Designing a nanobody against a Streptomyces MoaD/ThiS family protein

How does a binder grip a surface where negative charges and oily side chains sit close together, mostly on loops? Burying a carboxylate is costly unless something replaces the water around it, while hydrophobic groups need a close fit. That is the problem posed by this site on a MoaD/ThiS family protein from Streptomyces.

Target sequence: MPTLTLPAAFAPLTGGETKLSMDGADTVKNLLDRLFMDHPTLTPRLLCRGRIASWINIYIGEANIRDLAGTATPLADDDQVLVLNAIAGG

Starting nanobody: QVQLVESGGGLVQPGGSLRLSCVASGFISDFDLNNWFRQAPGKEREFVAGVMIKKDVPYYADSVKGRFTVSRDDAKNTVYLQMNSLKPEDTGVYYCKRVHRNSGDSLWGQGTQVTVSS

Predicted structure:
């Protein structure tokens, strides 16, 4: 199943968990939609005007999804999705 | 060594159809994603549609779902983009891109022009 890792700074918004299992998510968009359904306070942290905020980077392995298909990028069962804040990222 | 060549673009009226082809001149098994992008004059290049080659899983931008279909002929190293119900907003240069999904390394074609106008 795909996994999602959020920046540690987001732990208060998820009840302390920053590493989530996203069983059944088949695209990055589907994964994010489910995340926002479960944790709606994350929406303004990750989105700006309905798009991934410019200070947020989302990776599958070492590839930024901006270099793939953006939120339409398909997910494989063992994919590890990493969300980084530009301030924390590097 | 490996090159991507797009073809099949042209001028078509709104509501018409076109089928684009992306032919790879060599074998690139590690570049598992075959994506189509488009770029209108004065705008940024945007994702349109793609396919995960090994799993044969297509995916689409919301703006083209239900109108565009990705297919492929592996014997010819070709990926197709069938574009139906074309709109003026679909106008642009369409690029084929082959991508290694874990690294982001990619190969680009030179593009084929699609113009939708009455």
């Amino acid at each position: 199943m795909p996994t999602l890792t959020l920046p540690a700074a987001f732990a208060p918004l998820t009840g302390g968990e920053t590493k989530l299992s996203m069983d059944g998510a088949d695209t990055v968009k589907n994964l994010l939609d489910r995340l926002f359904m479960d944790h709606p306070t994350l929406t303004p942290r990750l989105l700006c005007r309905g798009r991934i905020a410019s200070w947020i980077n989302i990776y599958i392995g070492e590839a930024n999804i901006r270099d793939l298909a953006g939120t339409a990028t398909p997910l494989a069962d063992d994919d590890q999705v990493l969300v980084l804040n530009a301030i924390a990222g590097g | 060594q490996v090159q991507l060549v797009e073809s099949g673009g042209g001028l078509v009226q709104p509501g018409g159809s076109l089928r684009l082809s992306c032919v790879a001149s060599g074998f690139i098994s590690d570049f598992d994603l075959n994506n189509w992008f488009r770029q209108a004059p004065g705008k940024e290049r945007e994702f349109v549609a793609g396919v995960m080659i090994k799993k044969d899983v297509p995916y689409y931008a919301d703006s083209v779902k239900g109108r565009f279909t990705v297919s492929r002929d592996d014997a010819k190293n070709t990926v197709y983009l069938q574009m139906n119900s074309l709109k003026p907003e679909d106008t642009g240069v369409y690029y084929c891109k082959r991508v290694h999904r874990n690294s982001g390394d990619s190969l680009w074609g030179q593009g084929t022009q699609v113009t939708v106008s009455s």

Every structure and binding outcome here comes from computation, with nothing measured. Residues are numbered sequentially along each chain, not by an antibody scheme. The starting design, which has no reliable modelled placement on the target, is the current lead as we begin.

1. Q: What does D105E do in the binder's CDR3? A: Computed binding is essentially unchanged. The replacement adds one methylene and keeps the charge, and neither version finds a dependable pose. The starting design stays.

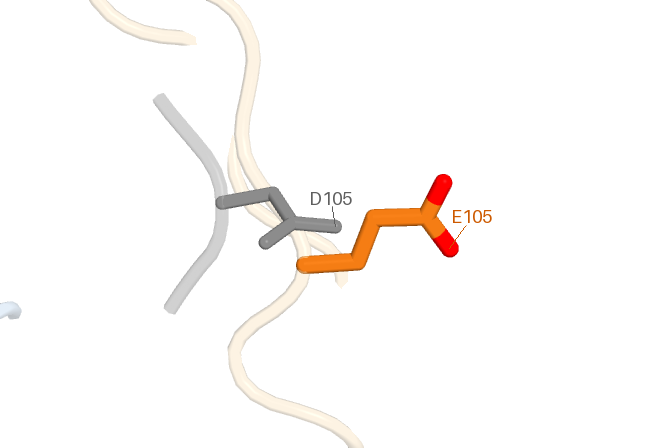
D105E, with no target residue near enough to draw; close-ups show old side chains in gray, new ones in orange and target residues in blue. Throughout, dashed lines are the polar contacts of just the one model drawn; the description keeps to bonds found in a majority of the models.

2. Q: How do M52R and D56N in CDR2 fare alongside R101Y in CDR3? A: Computed binding goes up, and a defined pose appears. R52 forms a salt bridge with target D79, rests against P74 and hydrogen-bonds to its backbone. Y101 lies against target I60, G61 and D79, hydrogen-bonds to D79 and makes a backbone-to-backbone hydrogen bond with E62. N56 has no consistent contact. Arginine and tyrosine are plausible partners for a carboxylate beside nonpolar groups, though no replacement is tested alone. All three enter the current lead.

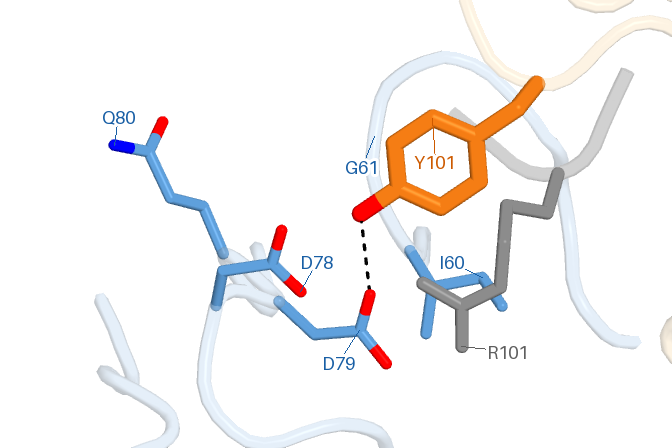
R101Y near target I60, G61 and D79, with the old binder laid onto the new pose.

3. Q: What about V99A with S106N, both in CDR3? A: The pair ranks far worse, and the pose is lost. In the current lead, V99 sits against target L68 while S106 only grazes D67. Alanine may leave a hydrophobic gap, but S106N could also contribute.

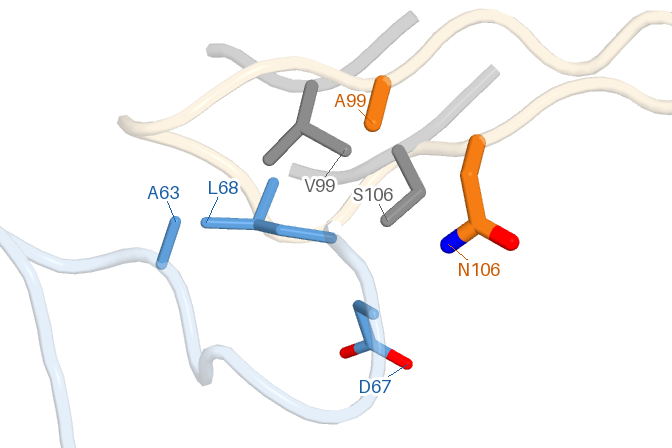
V99A and S106N beside target A63, D67 and L68.

4. Q: And V99I by itself? A: It is predicted to destabilize the complex severely. Valine's contact with target L68 gives way to no reliable placement at all. Isoleucine is just one carbon larger, which suggests very little spare room.

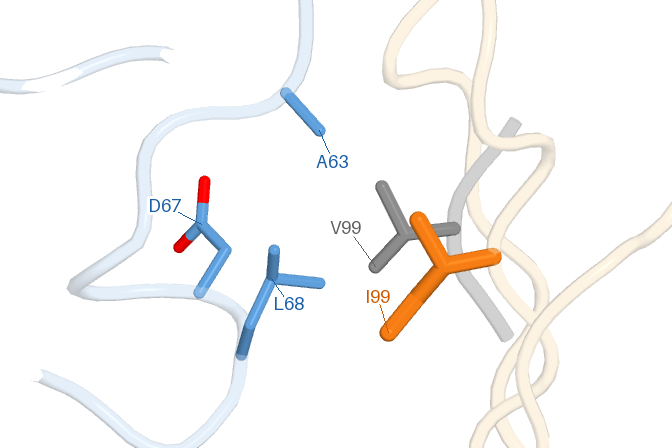
V99I near target A63, D67 and L68.

5. Q: What follows from S103T and S106V in CDR3? A: This is a better predicted binder. Like the serines before them, T103 only brushes target E62 and V106 only brushes D67. Nearby, binder V99 gains a contact with target A63. The two beta-branched residues may steady the loop, though their own contacts do not explain the gain. Both join the current lead.

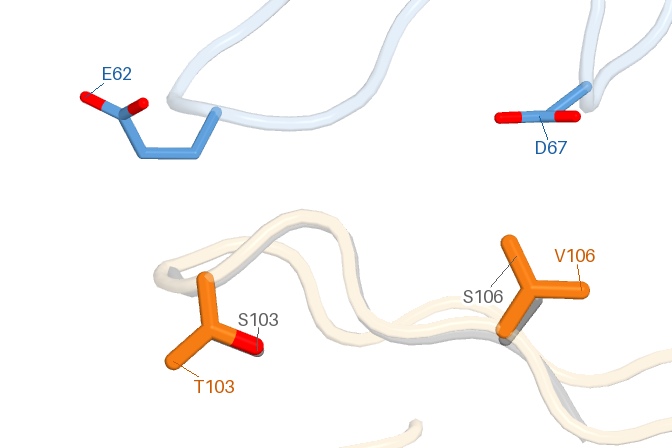
S103T and S106V with target E62 and D67.

6. Q: How does the design respond to L33D and N35E in CDR1, plus T103H in CDR3? A: Computed binding drops sharply, leaving no trustworthy pose. L33 and N35 both touch target L68 in the current lead, whereas T103 is peripheral. Two carboxylates against a leucine, close to the acidic D67, are a likely problem, although the effects cannot be separated.

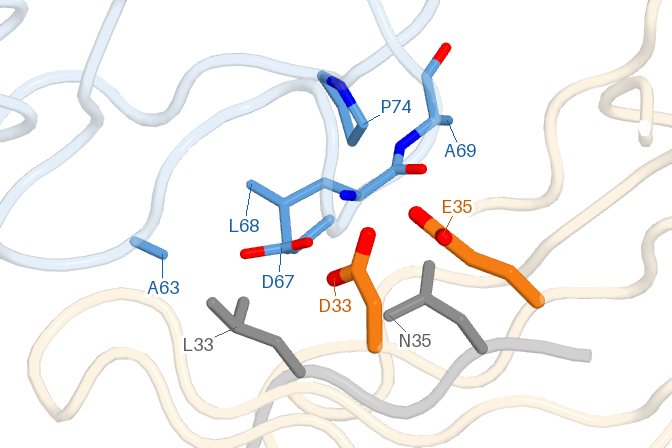
L33D and N35E near target D67, L68 and A69.

7. Q: What happens with V99L in CDR3? A: The design ranks far worse. Valine fits against target A63 and L68, but the leucine variant has no settled position. As with isoleucine, being hydrophobic is not enough, so size and shape probably matter.

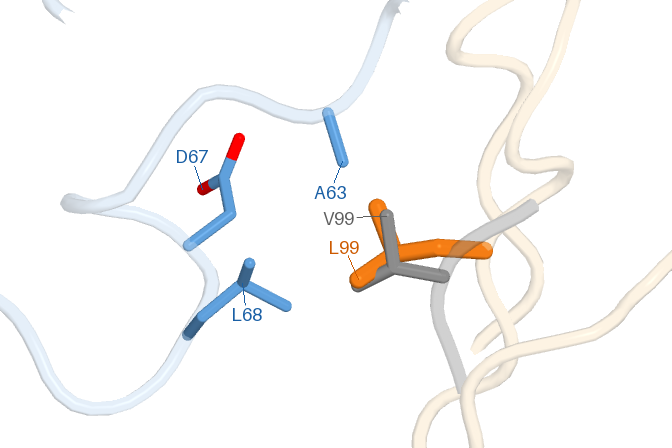
V99L beside target A63, D67 and L68.

8. Q: What is the effect of K97H in CDR3? A: It is predicted to weaken binding greatly. K97 lies against target D67, forming a salt bridge and a hydrogen bond to its backbone. Histidine, shorter and mostly neutral, hardly reaches it. The loss also spreads: binder N35 leaves target L68, and binder K55 loses its salt bridge with D78.

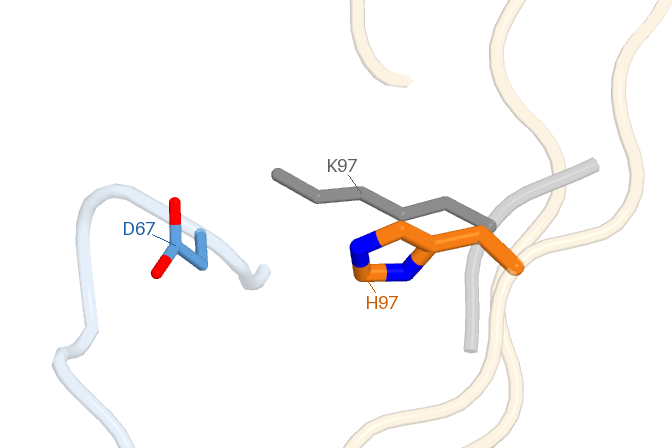
K97H next to target D67.

9. Q: What comes of L33S in CDR1 with Y101R and N102G in CDR3? A: The result is a much poorer predicted binder, with no dependable pose. The replacements remove the leucine touching target L68 and the tyrosine spanning I60, G61 and D79. N102 only skims E62, but glycine might loosen the loop. Any of the three could contribute.

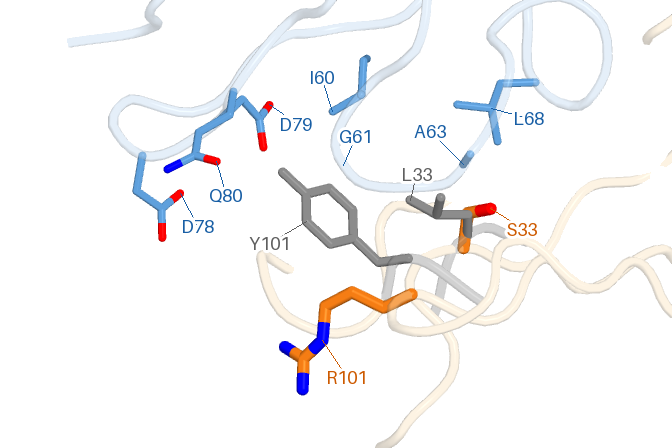
Y101R and L33S near target I60, G61, L68 and D79.

10. Q: How does K97R compare in CDR3? A: Computed binding goes down. Arginine keeps the contact and salt bridge with target D67 but loses lysine's hydrogen bond to the backbone. A new contact between binder F37 and target L68 does not make up the difference. Taken with histidine, this suggests that both the charge and its exact placement count.

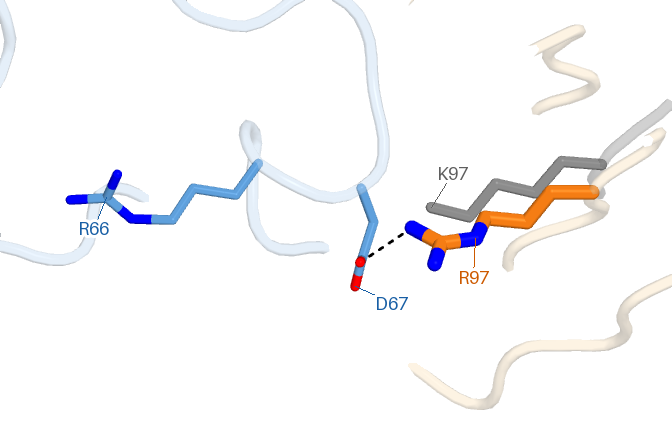
K97R with target R66 and D67.

11. Q: What do N35W in CDR1 and V99M and N102H in CDR3 do together? A: They are predicted to destabilize the complex greatly, and the pose becomes uncertain. N35 and V99 both meet target L68 in the current lead, with N102 on the fringe near E62. Enlarging two neighbors of one leucine may overcrowd it.

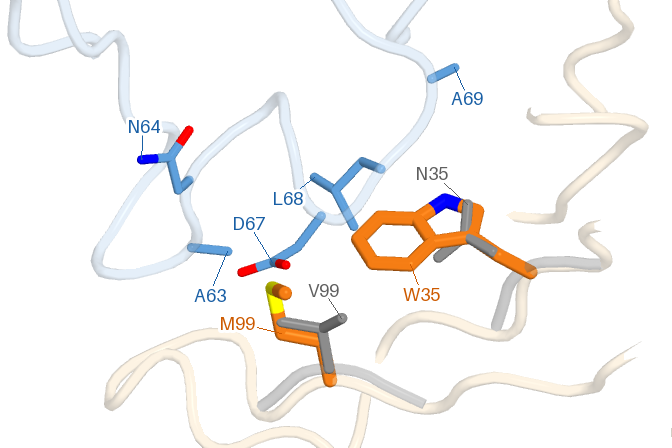
N35W and V99M near target A63, D67 and L68, with the variant laid onto the earlier pose.

12. Q: How about R52W and Y59F in CDR2, with Y101L in CDR3? A: This combination ranks far worse and cannot be placed reliably. Tryptophan cannot reproduce R52's salt bridge to target D79, and leucine lacks the hydroxyl Y101 can offer that residue. Y59, which contacts target A69 and P74, loses its hydroxyl too. Stripping D79 of both partners is a plausible cause, though it is not isolated.

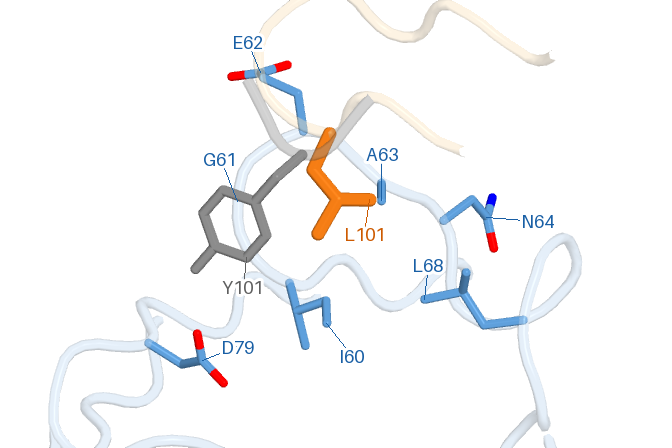
Y101L near target I60, G61, E62 and D79, with the variant laid onto the earlier pose.

13. Q: Where do D30I in CDR1 and H100N and Y101R in CDR3 leave the design? A: Computed binding falls steeply, and no firm pose remains. D30 has no lasting target contact and H100 only grazes target A63. That makes the loss of Y101's ring and its hydrogen bond to D79 the likeliest explanation.

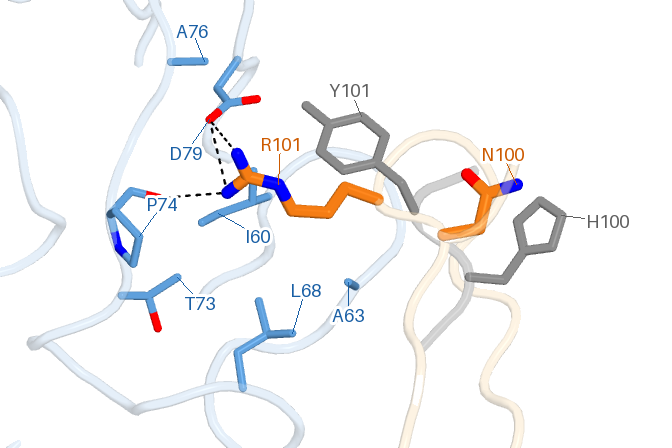
Y101R and H100N near target I60, A63, L68 and D79.

14. Q: What does pairing K55R in CDR2 with Y101N in CDR3 do? A: It gives a far poorer predicted binder, without a credible pose. K55 rests on target A76 and forms a salt bridge with D78, a geometry arginine may not match. Asparagine can hydrogen-bond, but probably cannot cover I60 and G61 as tyrosine does. Either replacement could be responsible.

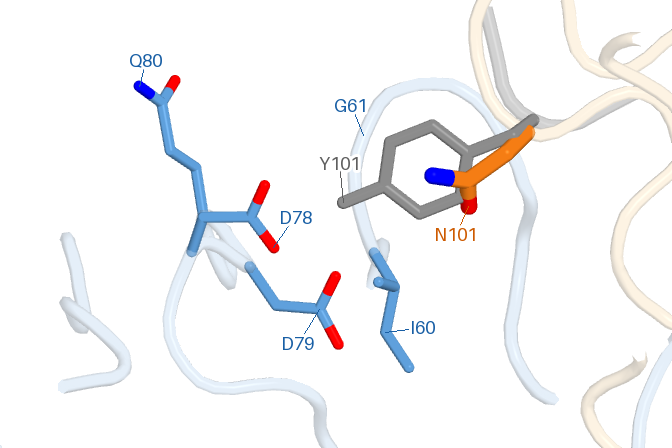
Y101N beside target I60, G61 and D79.

15. Q: And R52Q in CDR2 with T103M in CDR3? A: They are predicted to weaken binding drastically, with no clear pose left. Glutamine is shorter than R52 and has no charge to pair with target D79. T103 makes only glancing contact with E62, so suspicion falls mainly on position 52, though methionine could disturb CDR3.

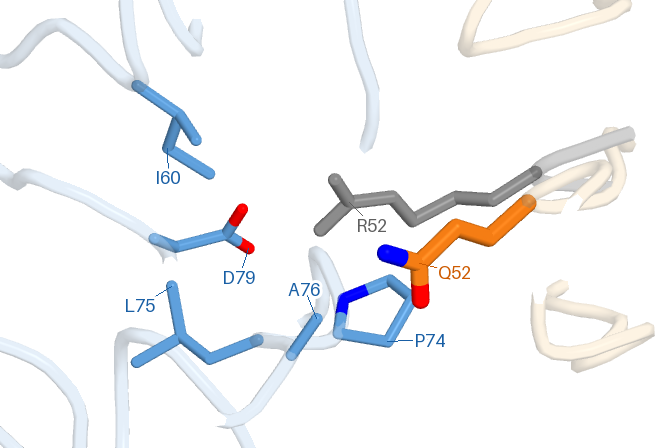
R52Q near target P74, A76 and D79.

16. Q: What does N35K do in CDR1? A: It ranks far worse. Asparagine tucks against target L68, while the lysine variant has no reliable pose. Glutamate and tryptophan also appear here in much poorer designs, so the position may simply need a small, neutral residue.

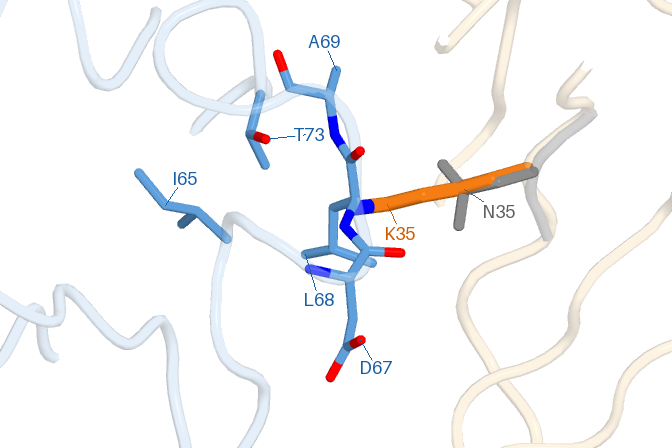
N35K near target D67, L68 and A69, with the variant laid onto the earlier pose.

17. Q: What is the result of V57I in CDR2? A: It is predicted to stabilize the complex. Both valine and isoleucine lie against target P74, so there is no new partner. The extra carbon may cover the proline ring more fully. This design becomes the current lead.

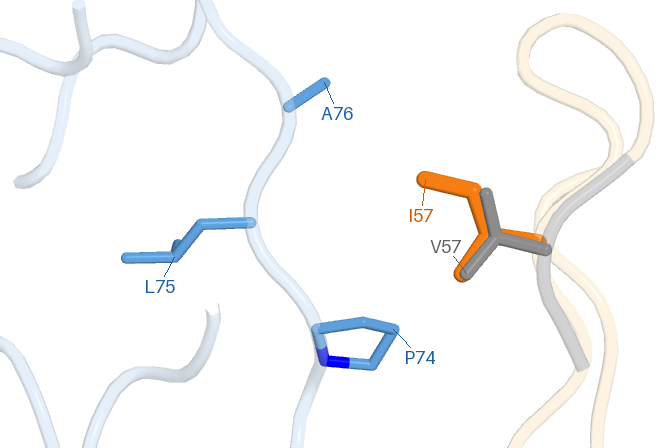
V57I beside target P74, L75 and A76.

The best design overall is the one from round 17, carrying M52R, D56N, V57I, R101Y, S103T and S106V. It ranks far better than the start, and its interface is predicted with confidence.

Final nanobody: QVQLVESGGGLVQPGGSLRLSCVASGFISDFDLNNWFRQAPGKEREFVAGVRIKKNIPYYADSVKGRFTVSRDDAKNTVYLQMNSLKPEDTGVYYCKRVHYNTGDVLWGQGTQVTVSS

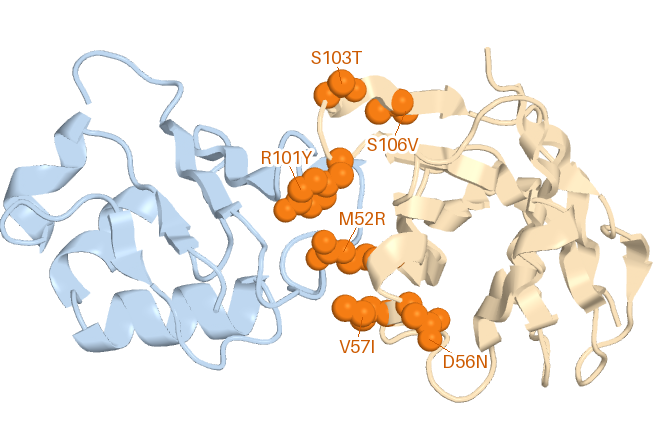
The final complex, with the target in pale blue, the binder in pale orange and side chains that differ from the start as orange spheres.

What does this target want? The predictions favor a specific partner for each of three aspartates. Target D67 takes binder K97, which serves better than arginine or histidine, with framework F37 alongside. Target D78 pairs with binder K55, and target D79 with R52 and Y101, whose ring also covers I60 and G61. The evidence for positions 52, 55 and 101 comes only from combined replacements.

Between the charges, the predictions favor snug, uncharged contacts. Binder L33, N35, F47 and V99 surround target L68, with valine the best of the residues tried at 99. Binder I57 and Y59 cover target P74, and position 57 benefits from a little more hydrophobic bulk. The models argue against adding charge or bulk around L68, resizing V99, and taking away the partners of D67 and D79.